User: Here are a DUF2267 domain-containing protein from Moorena and a minibinder designed against it.

Target: MTFAQKNVKAFIHLLQNTPGLFNTQDRQTLAEKIPEDIEEISELILDWCDEQLPEINDALQQVRRSFPDDEPIKELGPGGTFPTPETKAEDEKNLRETLINELRKSSPPETKKPNTPKG

Starting binder: NLSSEEQRKLFKEALRMLREYLNADGFDLEKFKKAVEEMSLETIKYVIRVAKIIKKEVKGMSEDKQKEYRELYMLLKEAEYDKEEAEEEAQ

Computed backbone of the complex, before any changes:
Amino acid sequence: MTFAQKNVKAFIHLLQNTPGLFNTQDRQTLAEKIPEDIEEISELILDWCDEQLPEINDALQQVRRSFPDDEPIKELGPGGTFPTPETKAEDEKNLRETLINELRKSSPPETKKPNTPKG
Amino acid sequence: NLSSEEQRKLFKEALRMLREYLNADGFDLEKFKKAVEEMSLETIKYVIRVAKIIKKEVKGMSEDKQKEYRELYMLLKEAEYDKEEAEEEAQ
């Protein structure tokens, strides 16, 4: 797993398991900025984390350290093969799609909208 | 923590090093990686701060130079994280 892939996977894990670190505005802003290239995505994520509270960087590092260095991006299964340039590109594309989906998962709108459409 | 004089010296050296890599014909990633591996964590953090400043200059350059600079920047971040992990494991 490359450095960039590991960062993106760790950030997805934070979005899934520690959503309180992120607010809705940050999620929307990031989702609109996600480029296609995994290296650019990782740079965006790391820069964003550097600009937030230190606890976000600490959380990202803890998740990154929990990944085995030799763990493949996906489990060996029906699509599990040795890594090739083509399988690597597909895995990175899937990471990007997952990231965007997690970012676009807003909290359900049941968070009482104190400013209802009618004042 | 570095003194103010040490910070100024590191800033100048980091600036010179990063511009030297930017102006070189062909980016030598392995040479840069070896140099970074010998840096302390505090030095790497200062080089990263300088690299963020130089990023503005790189925006006016070719796409190839922008890509090379991103690779350099990501090497710095990777080294930062590796050294942070190593220091925590040594405790």
């Amino acid at each position: 797993m490359t450095f960039a892939q590991k960062n993106v996977k760790a950030f997805i894990h934070l979005l899934q398991n520690t959503p309180g670190l992120f607010n809705t505005q940050d999620r929307q802003t990031l989702a609109e900025k996600i480029p296609e290239d995994i290296e650019e995505i990782s740079e965006l994520i790391l820069d964003w984390c550097d600009e937030q509270l230190p606890e976000i960087n600490d959380a990202l590092q803890q998740v990154r350290r929990s990944f085995p260095d030799d763990e493949p991006i996906k489990e060996l299964g029906p699509g599990g093969t040795f890594p090739t340039p083509e399988t690597k590109a597909e895995d990175e594309k899937n990471l990007r799609e997952t990231l965007i989906n997690e970012l676009r998962k807003s909290s359900p709108p049941e968070t009482k909208k104190p400013n209802t459409p009618k004042g | 923590n570095l003194s103010s004089e040490e910070q100024r010296k590191l800033f100048k050296e980091a600036l010179r090093m990063l511009r030297e890599y930017l102006n070189a014909d062909g980016f030598d990633l392995e040479k840069f990686k070896k140099a970074v591996e010998e840096m302390s964590l505090e030095t790497i953090k200062y080089v990263i701060r300088v690299a963020k400043i130089i990023k503005k200059e790189v925006k006016g350059m070719s796409e190839d130079k922008q890509k090379e600079y991103r690779e350099l920047y990501m090497l710095l971040k990777e080294a930062e994280y590796d050294k942070e992990e190593a220091e925590e494991e040594a405790q």

How does the binder sit?

Advisor: All structures and binding changes here are computed for each variant, not measured. The binder's third and fourth helices lie against target helices. At one end, binder K52, K55, R70 and K77 form salt bridges within the target's acidic patch of E40, E43, D47 and D50. In the middle, binder M74, K77 and Y81 pack on target F3 and L46. At the other end, binder E88 pairs with target R65.

User: How would R70K/E84Q change engagement with the target?

Advisor: It sharply weakens predicted engagement. Binder R70 bridges target E40 and E43, while E84 only grazes Q61 and R65. Lysine may not replace arginine's broad charged group, but the variant has no reliable pose to inspect.

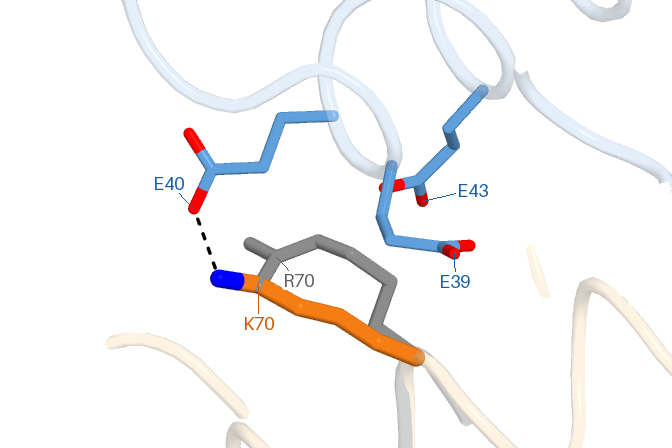
R70K beside target E39, E40 and E43, with the old side chain gray, the new one orange and target residues blue. Throughout, dashed lines are the polar contacts of just the one model drawn; the discussion ignores those that don't recur across predictions.

User: Any binding benefit from M74F/Y81K?

Advisor: None, it's a large predicted liability, with no dependable placement. Both original residues pack on target F3 and L46. A rigid phenylalanine may fit poorly, and lysine at 81 would bring positive charge near target R64.

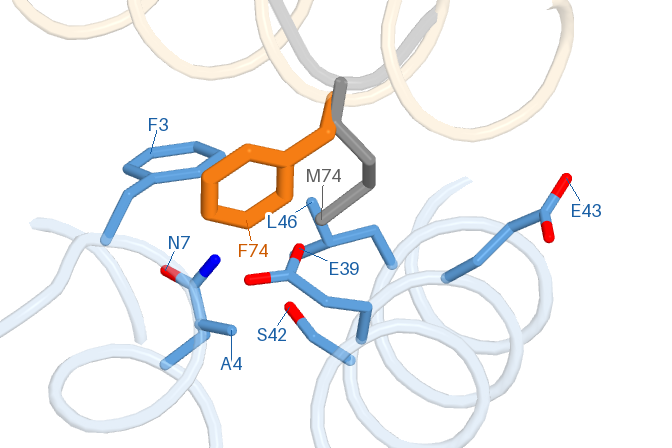
M74F laid onto the earlier pose, near target F3, S42, E43 and L46.

User: Does E85Q/E88M tend to improve or spoil binding?

Advisor: It tends to spoil predicted binding. Both new side chains pack on target R65, but binder E88's salt bridge is gone. That arginine seems to favor an acidic partner over neutral packing.

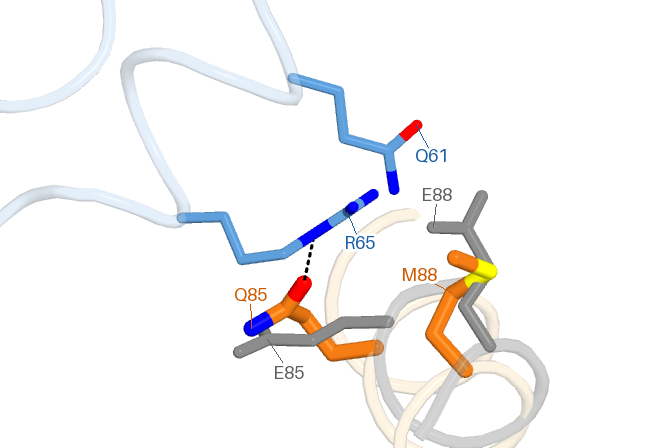
E85Q/E88M beside target Q61 and R65.

User: Would leaving K34R/Y81D off the panel mean missing a better binder?

Advisor: No, predicted binding declines. Binder position 34, on the second helix, makes no lasting target contact either way. D81 gains salt bridges to target R64 and R65 and a backbone hydrogen bond with R65, but gives up tyrosine's packing on L46 and Q61. Either swap could be responsible.

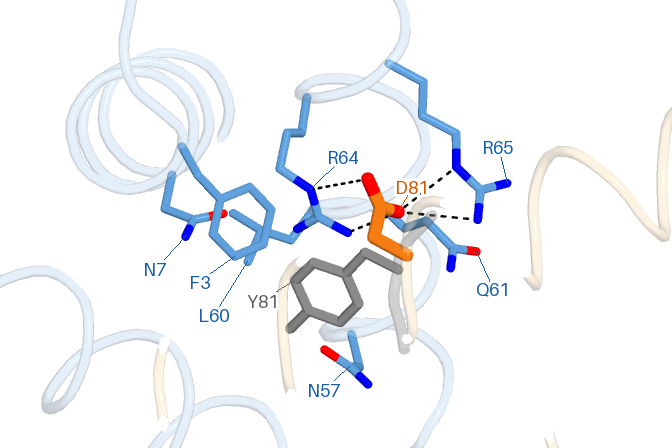
Y81D among target F3, Q61, R64 and R65.

User: If you tried Y69W/M74L, what would you anticipate?

Advisor: A predicted improvement, and this becomes the working design. Binder L74 packs on target F3, E39 and S42, where methionine touches F3, S42, E43 and L46. Neither residue at 69 holds a target contact, and binder E71 now sits near the like-charged target E39. Leucine may suit the helix and this surface better, but the contacts don't clearly explain the gain.

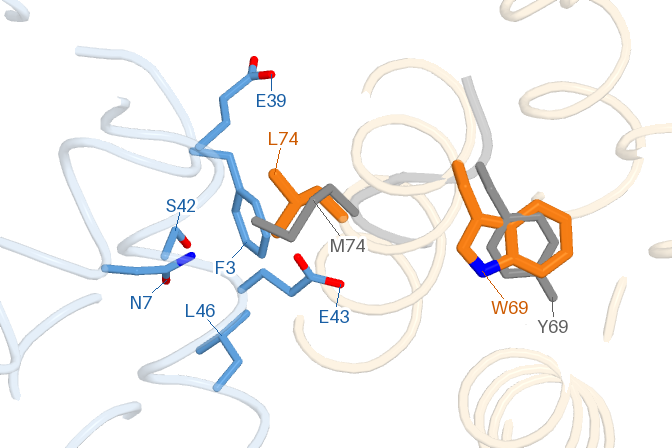
Y69W/M74L with target F3, E39, S42, E43 and L46.

User: What's the likely effect of K55A/E78Y?

Advisor: Likely a large loss in binding, with no trustworthy pose. Alanine cannot make binder K55's salt bridges to target E43 and D47, and tyrosine may crowd the spot where E78 rests on target F3.

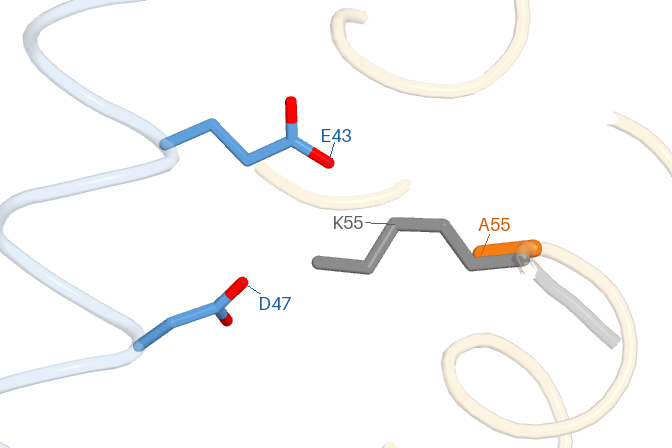
K55A laid onto the earlier pose, beside target E43 and D47.

User: How would R70V/Y81D change engagement?

Advisor: It leaves predicted engagement about unchanged, so the working design stays. Binder V70 still packs on target E39 and E40 but forms no salt bridges. D81 bridges R64 and R65 and hydrogen-bonds to Q61 and R65's backbone. Elsewhere, binder Y73 gains target L46, while K55 loses D47 and L74 loses F3. Gains at 81 may offset losses at 70.

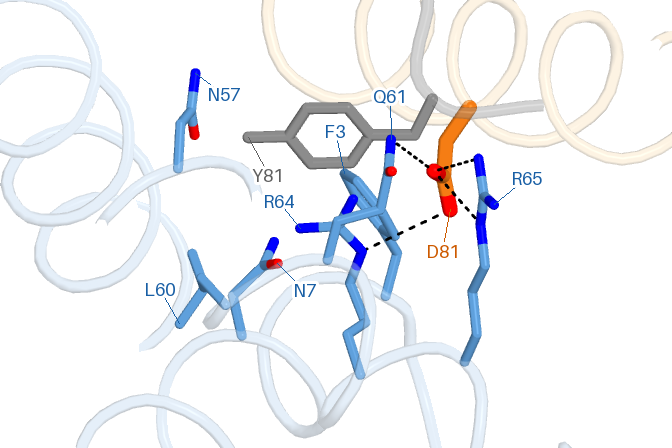
Y81D near target F3, Q61, R64 and R65.

User: Any benefit from K77R/Y81D?

Advisor: Yes, a predicted benefit, and both swaps join the working design. Binder R77 keeps lysine's packing on target F3 and L46 and its bridge to D50. D81 again trades aromatic packing for polar bonds with Q61, R64 and R65, while L74 leaves F3. Aspartate plausibly complements those arginines, but its mixed showing with other partners means the credit belongs to the pair.

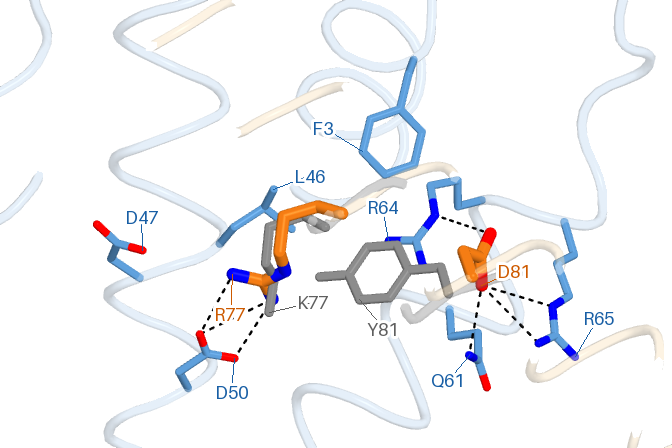
K77R/Y81D with target F3, L46, D50, Q61, R64 and R65.

User: Does E71K/E84Q tend to improve or spoil binding?

Advisor: It's predicted to do neither, so it isn't carried forward. Binder K71 turns a like-charge approach to target E39 into a salt bridge, while Q84 loses the hydrogen bond that E84 now makes to Q61. These may cancel, or both may matter little.

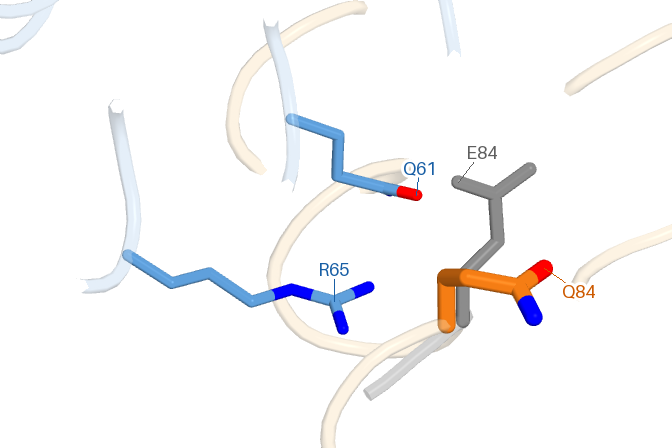
E84Q beside target Q61 and R65.

User: Would skipping R70K/E85Y mean missing a better binder?

Advisor: No, predicted binding falls steeply. Binder K70 touches target E40 and E43 but bridges neither, despite keeping the charge. Y85 packs on R65 as glutamate does, yet binder D81 loses its backbone hydrogen bond there. Both ends of the interface give something up.

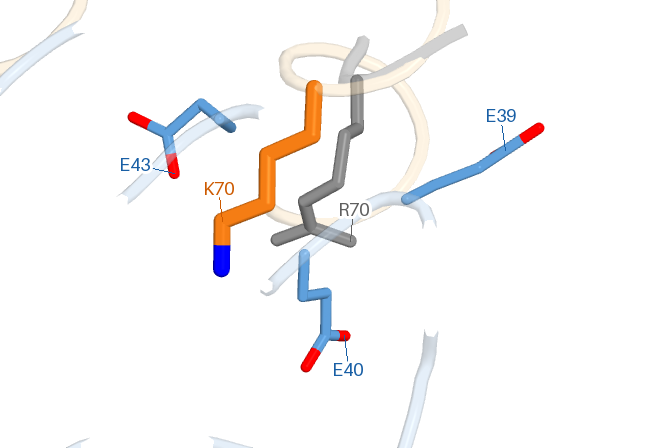
R70K beside target E39, E40 and E43.

User: What would you anticipate from R70T/E84Y?

Advisor: A predicted decline. Binder T70 packs on target E39 and hydrogen-bonds to E43, probably a poor exchange for arginine's salt bridges. Y84 merely brushes Q61 and R65, giving up glutamate's hydrogen bond.

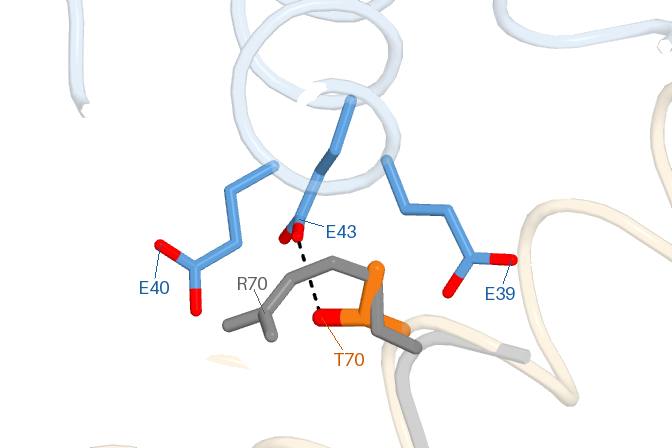
R70T beside target E39, E40 and E43.

User: What's the likely effect of R77I/E78V?

Advisor: Likely a large loss, and the binder has no convincing placement. Isoleucine cannot reproduce binder R77's bridge to target D50, and valine shortens the side chain resting on F3. Adjacent beta-branched residues may also destabilize the helix.

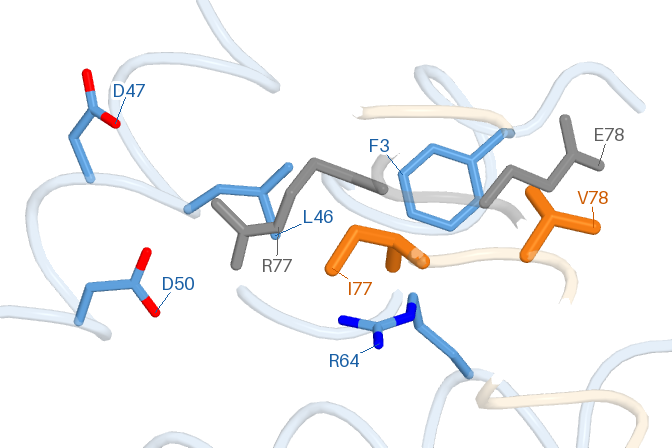
R77I/E78V near target F3, L46 and D50.

User: How would L74R/E88F change engagement?

Advisor: It greatly weakens predicted engagement. Binder R74 hardly reaches target E39, which leucine packs on, and F88 forfeits the R65 salt bridge. Binder R70 also loses its bridge to E43. New contacts from binder K52 to target D47 and from R77 to L46's backbone apparently don't compensate.

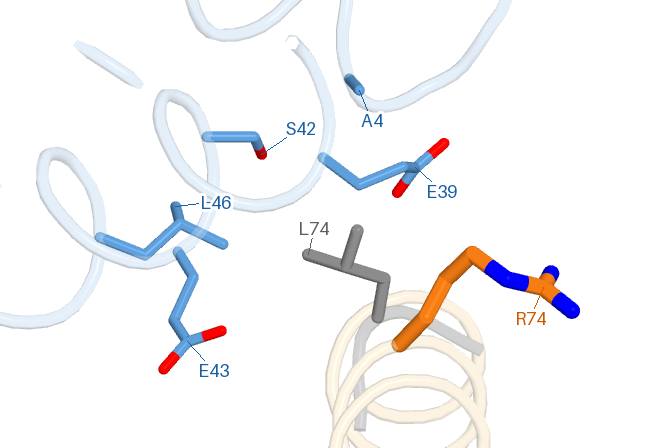
L74R near target E39, S42, E43 and L46.

User: Any benefit from R70K/E85W?

Advisor: None, it's a predicted liability. Binder K70 bridges target E40 but loses E39 and E43. W85 packs on R65, and binder Y73 gains packing on D47. As with tyrosine at 85, binder D81's backbone hydrogen bond disappears, suggesting that a bulky ring disturbs it.

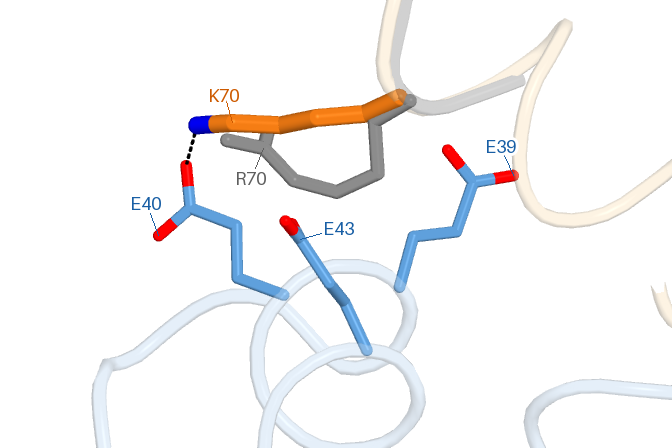
R70K with target E39, E40 and E43.

User: Does K55S/E78D tend to improve or spoil binding?

Advisor: It tends to spoil predicted binding badly. Binder S55 only skims target E43 and loses lysine's salt bridges, although Y73 picks up packing on D47. Since D78 still packs on F3, the missing lysine is the likelier cause.

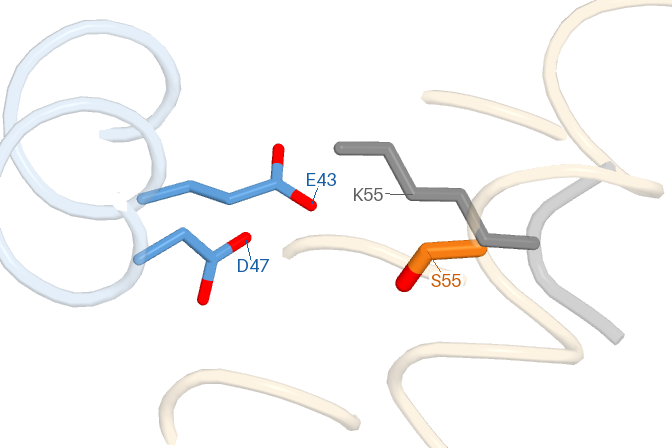
K55S beside target E43 and D47.

User: Would omitting K55E/E84R mean missing a better binder?

Advisor: No, predicted binding drops sharply and the pose is uncertain. Both charge reversals could be repulsive: binder E55 would face target E43 and D47, and R84, replacing Q61's hydrogen-bond partner, would lie near R65.

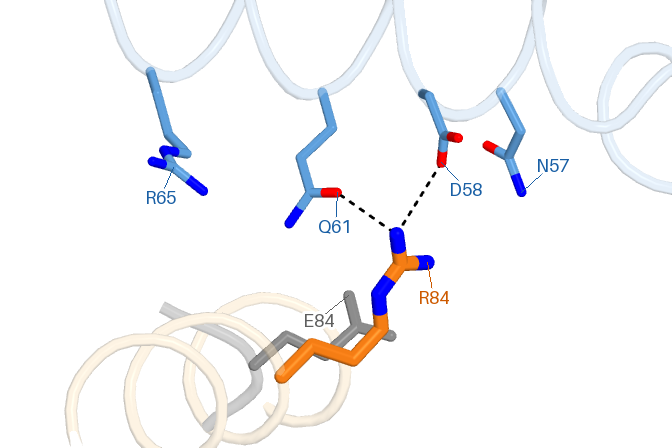
E84R near target Q61 and R65.

User: If you tried K55Y/D81E, what would you anticipate?

Advisor: A large predicted decline. Binder Y55 packs on target E43 without lysine's salt bridges. E81 still bridges R64 but loses the bonds to Q61 and R65, suggesting that aspartate's shorter reach fits better.

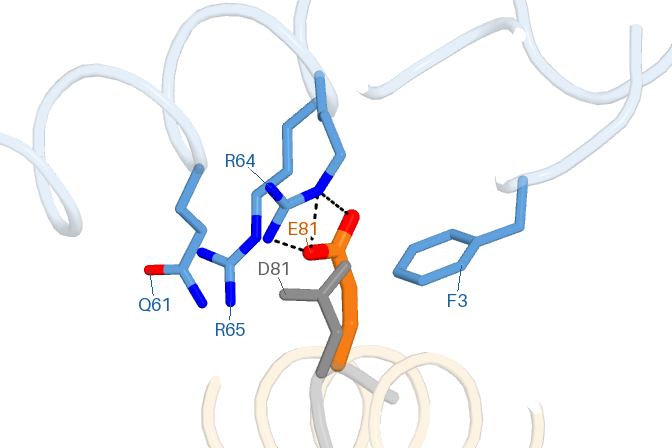
D81E among target F3, Q61, R64 and R65.

User: Which design comes out best overall?

Advisor: The one carrying Y69W/M74L/K77R/Y81D, with a confidently modelled interface and far better predicted binding than the start.

Final binder: NLSSEEQRKLFKEALRMLREYLNADGFDLEKFKKAVEEMSLETIKYVIRVAKIIKKEVKGMSEDKQKEWRELYLLLREAEDDKEEAEEEAQ

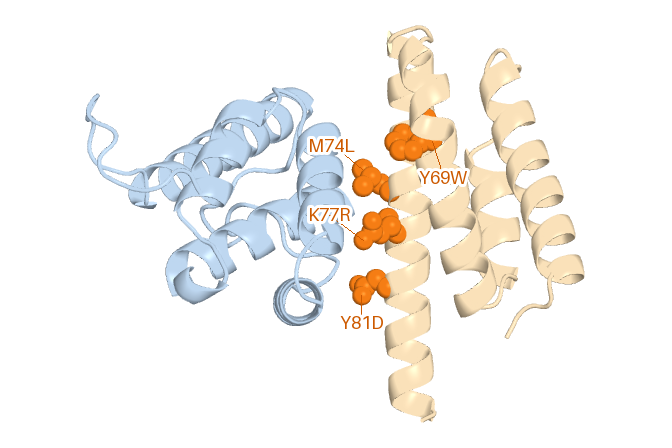
The final complex, with the target pale blue, the binder pale orange and side chains that differ from the start as orange spheres.

User: What does this target want from a binder?

Advisor: The predictions favor opposite charges at the two ends with packing between, though paired swaps make individual roles inferences.

The target's acidic patch favors long, positive side chains: binder K55 for E43 and D47, R70 for E40 and E43, and K52 and R77 for D50. In the middle, binder R77 also covers target F3 and L46, and E78 rests on F3. Beside them, L74 packs on target E39, and in the final complex W69 and Y73 pack on E43, with Y73 hydrogen-bonding to D47. Target Q61, R64 and R65 favor acidic partners: a short aspartate at binder 81, alongside R77, supported by E84 and E88.

The predictions argue against replacing K55, since every design that does so fares far worse. They also disfavor lysine at 70, phenylalanine or arginine at 74, branched hydrophobic residues at 77 and 78, large rings at 85, uncharged residues at 88, and positive charges facing the target's arginines.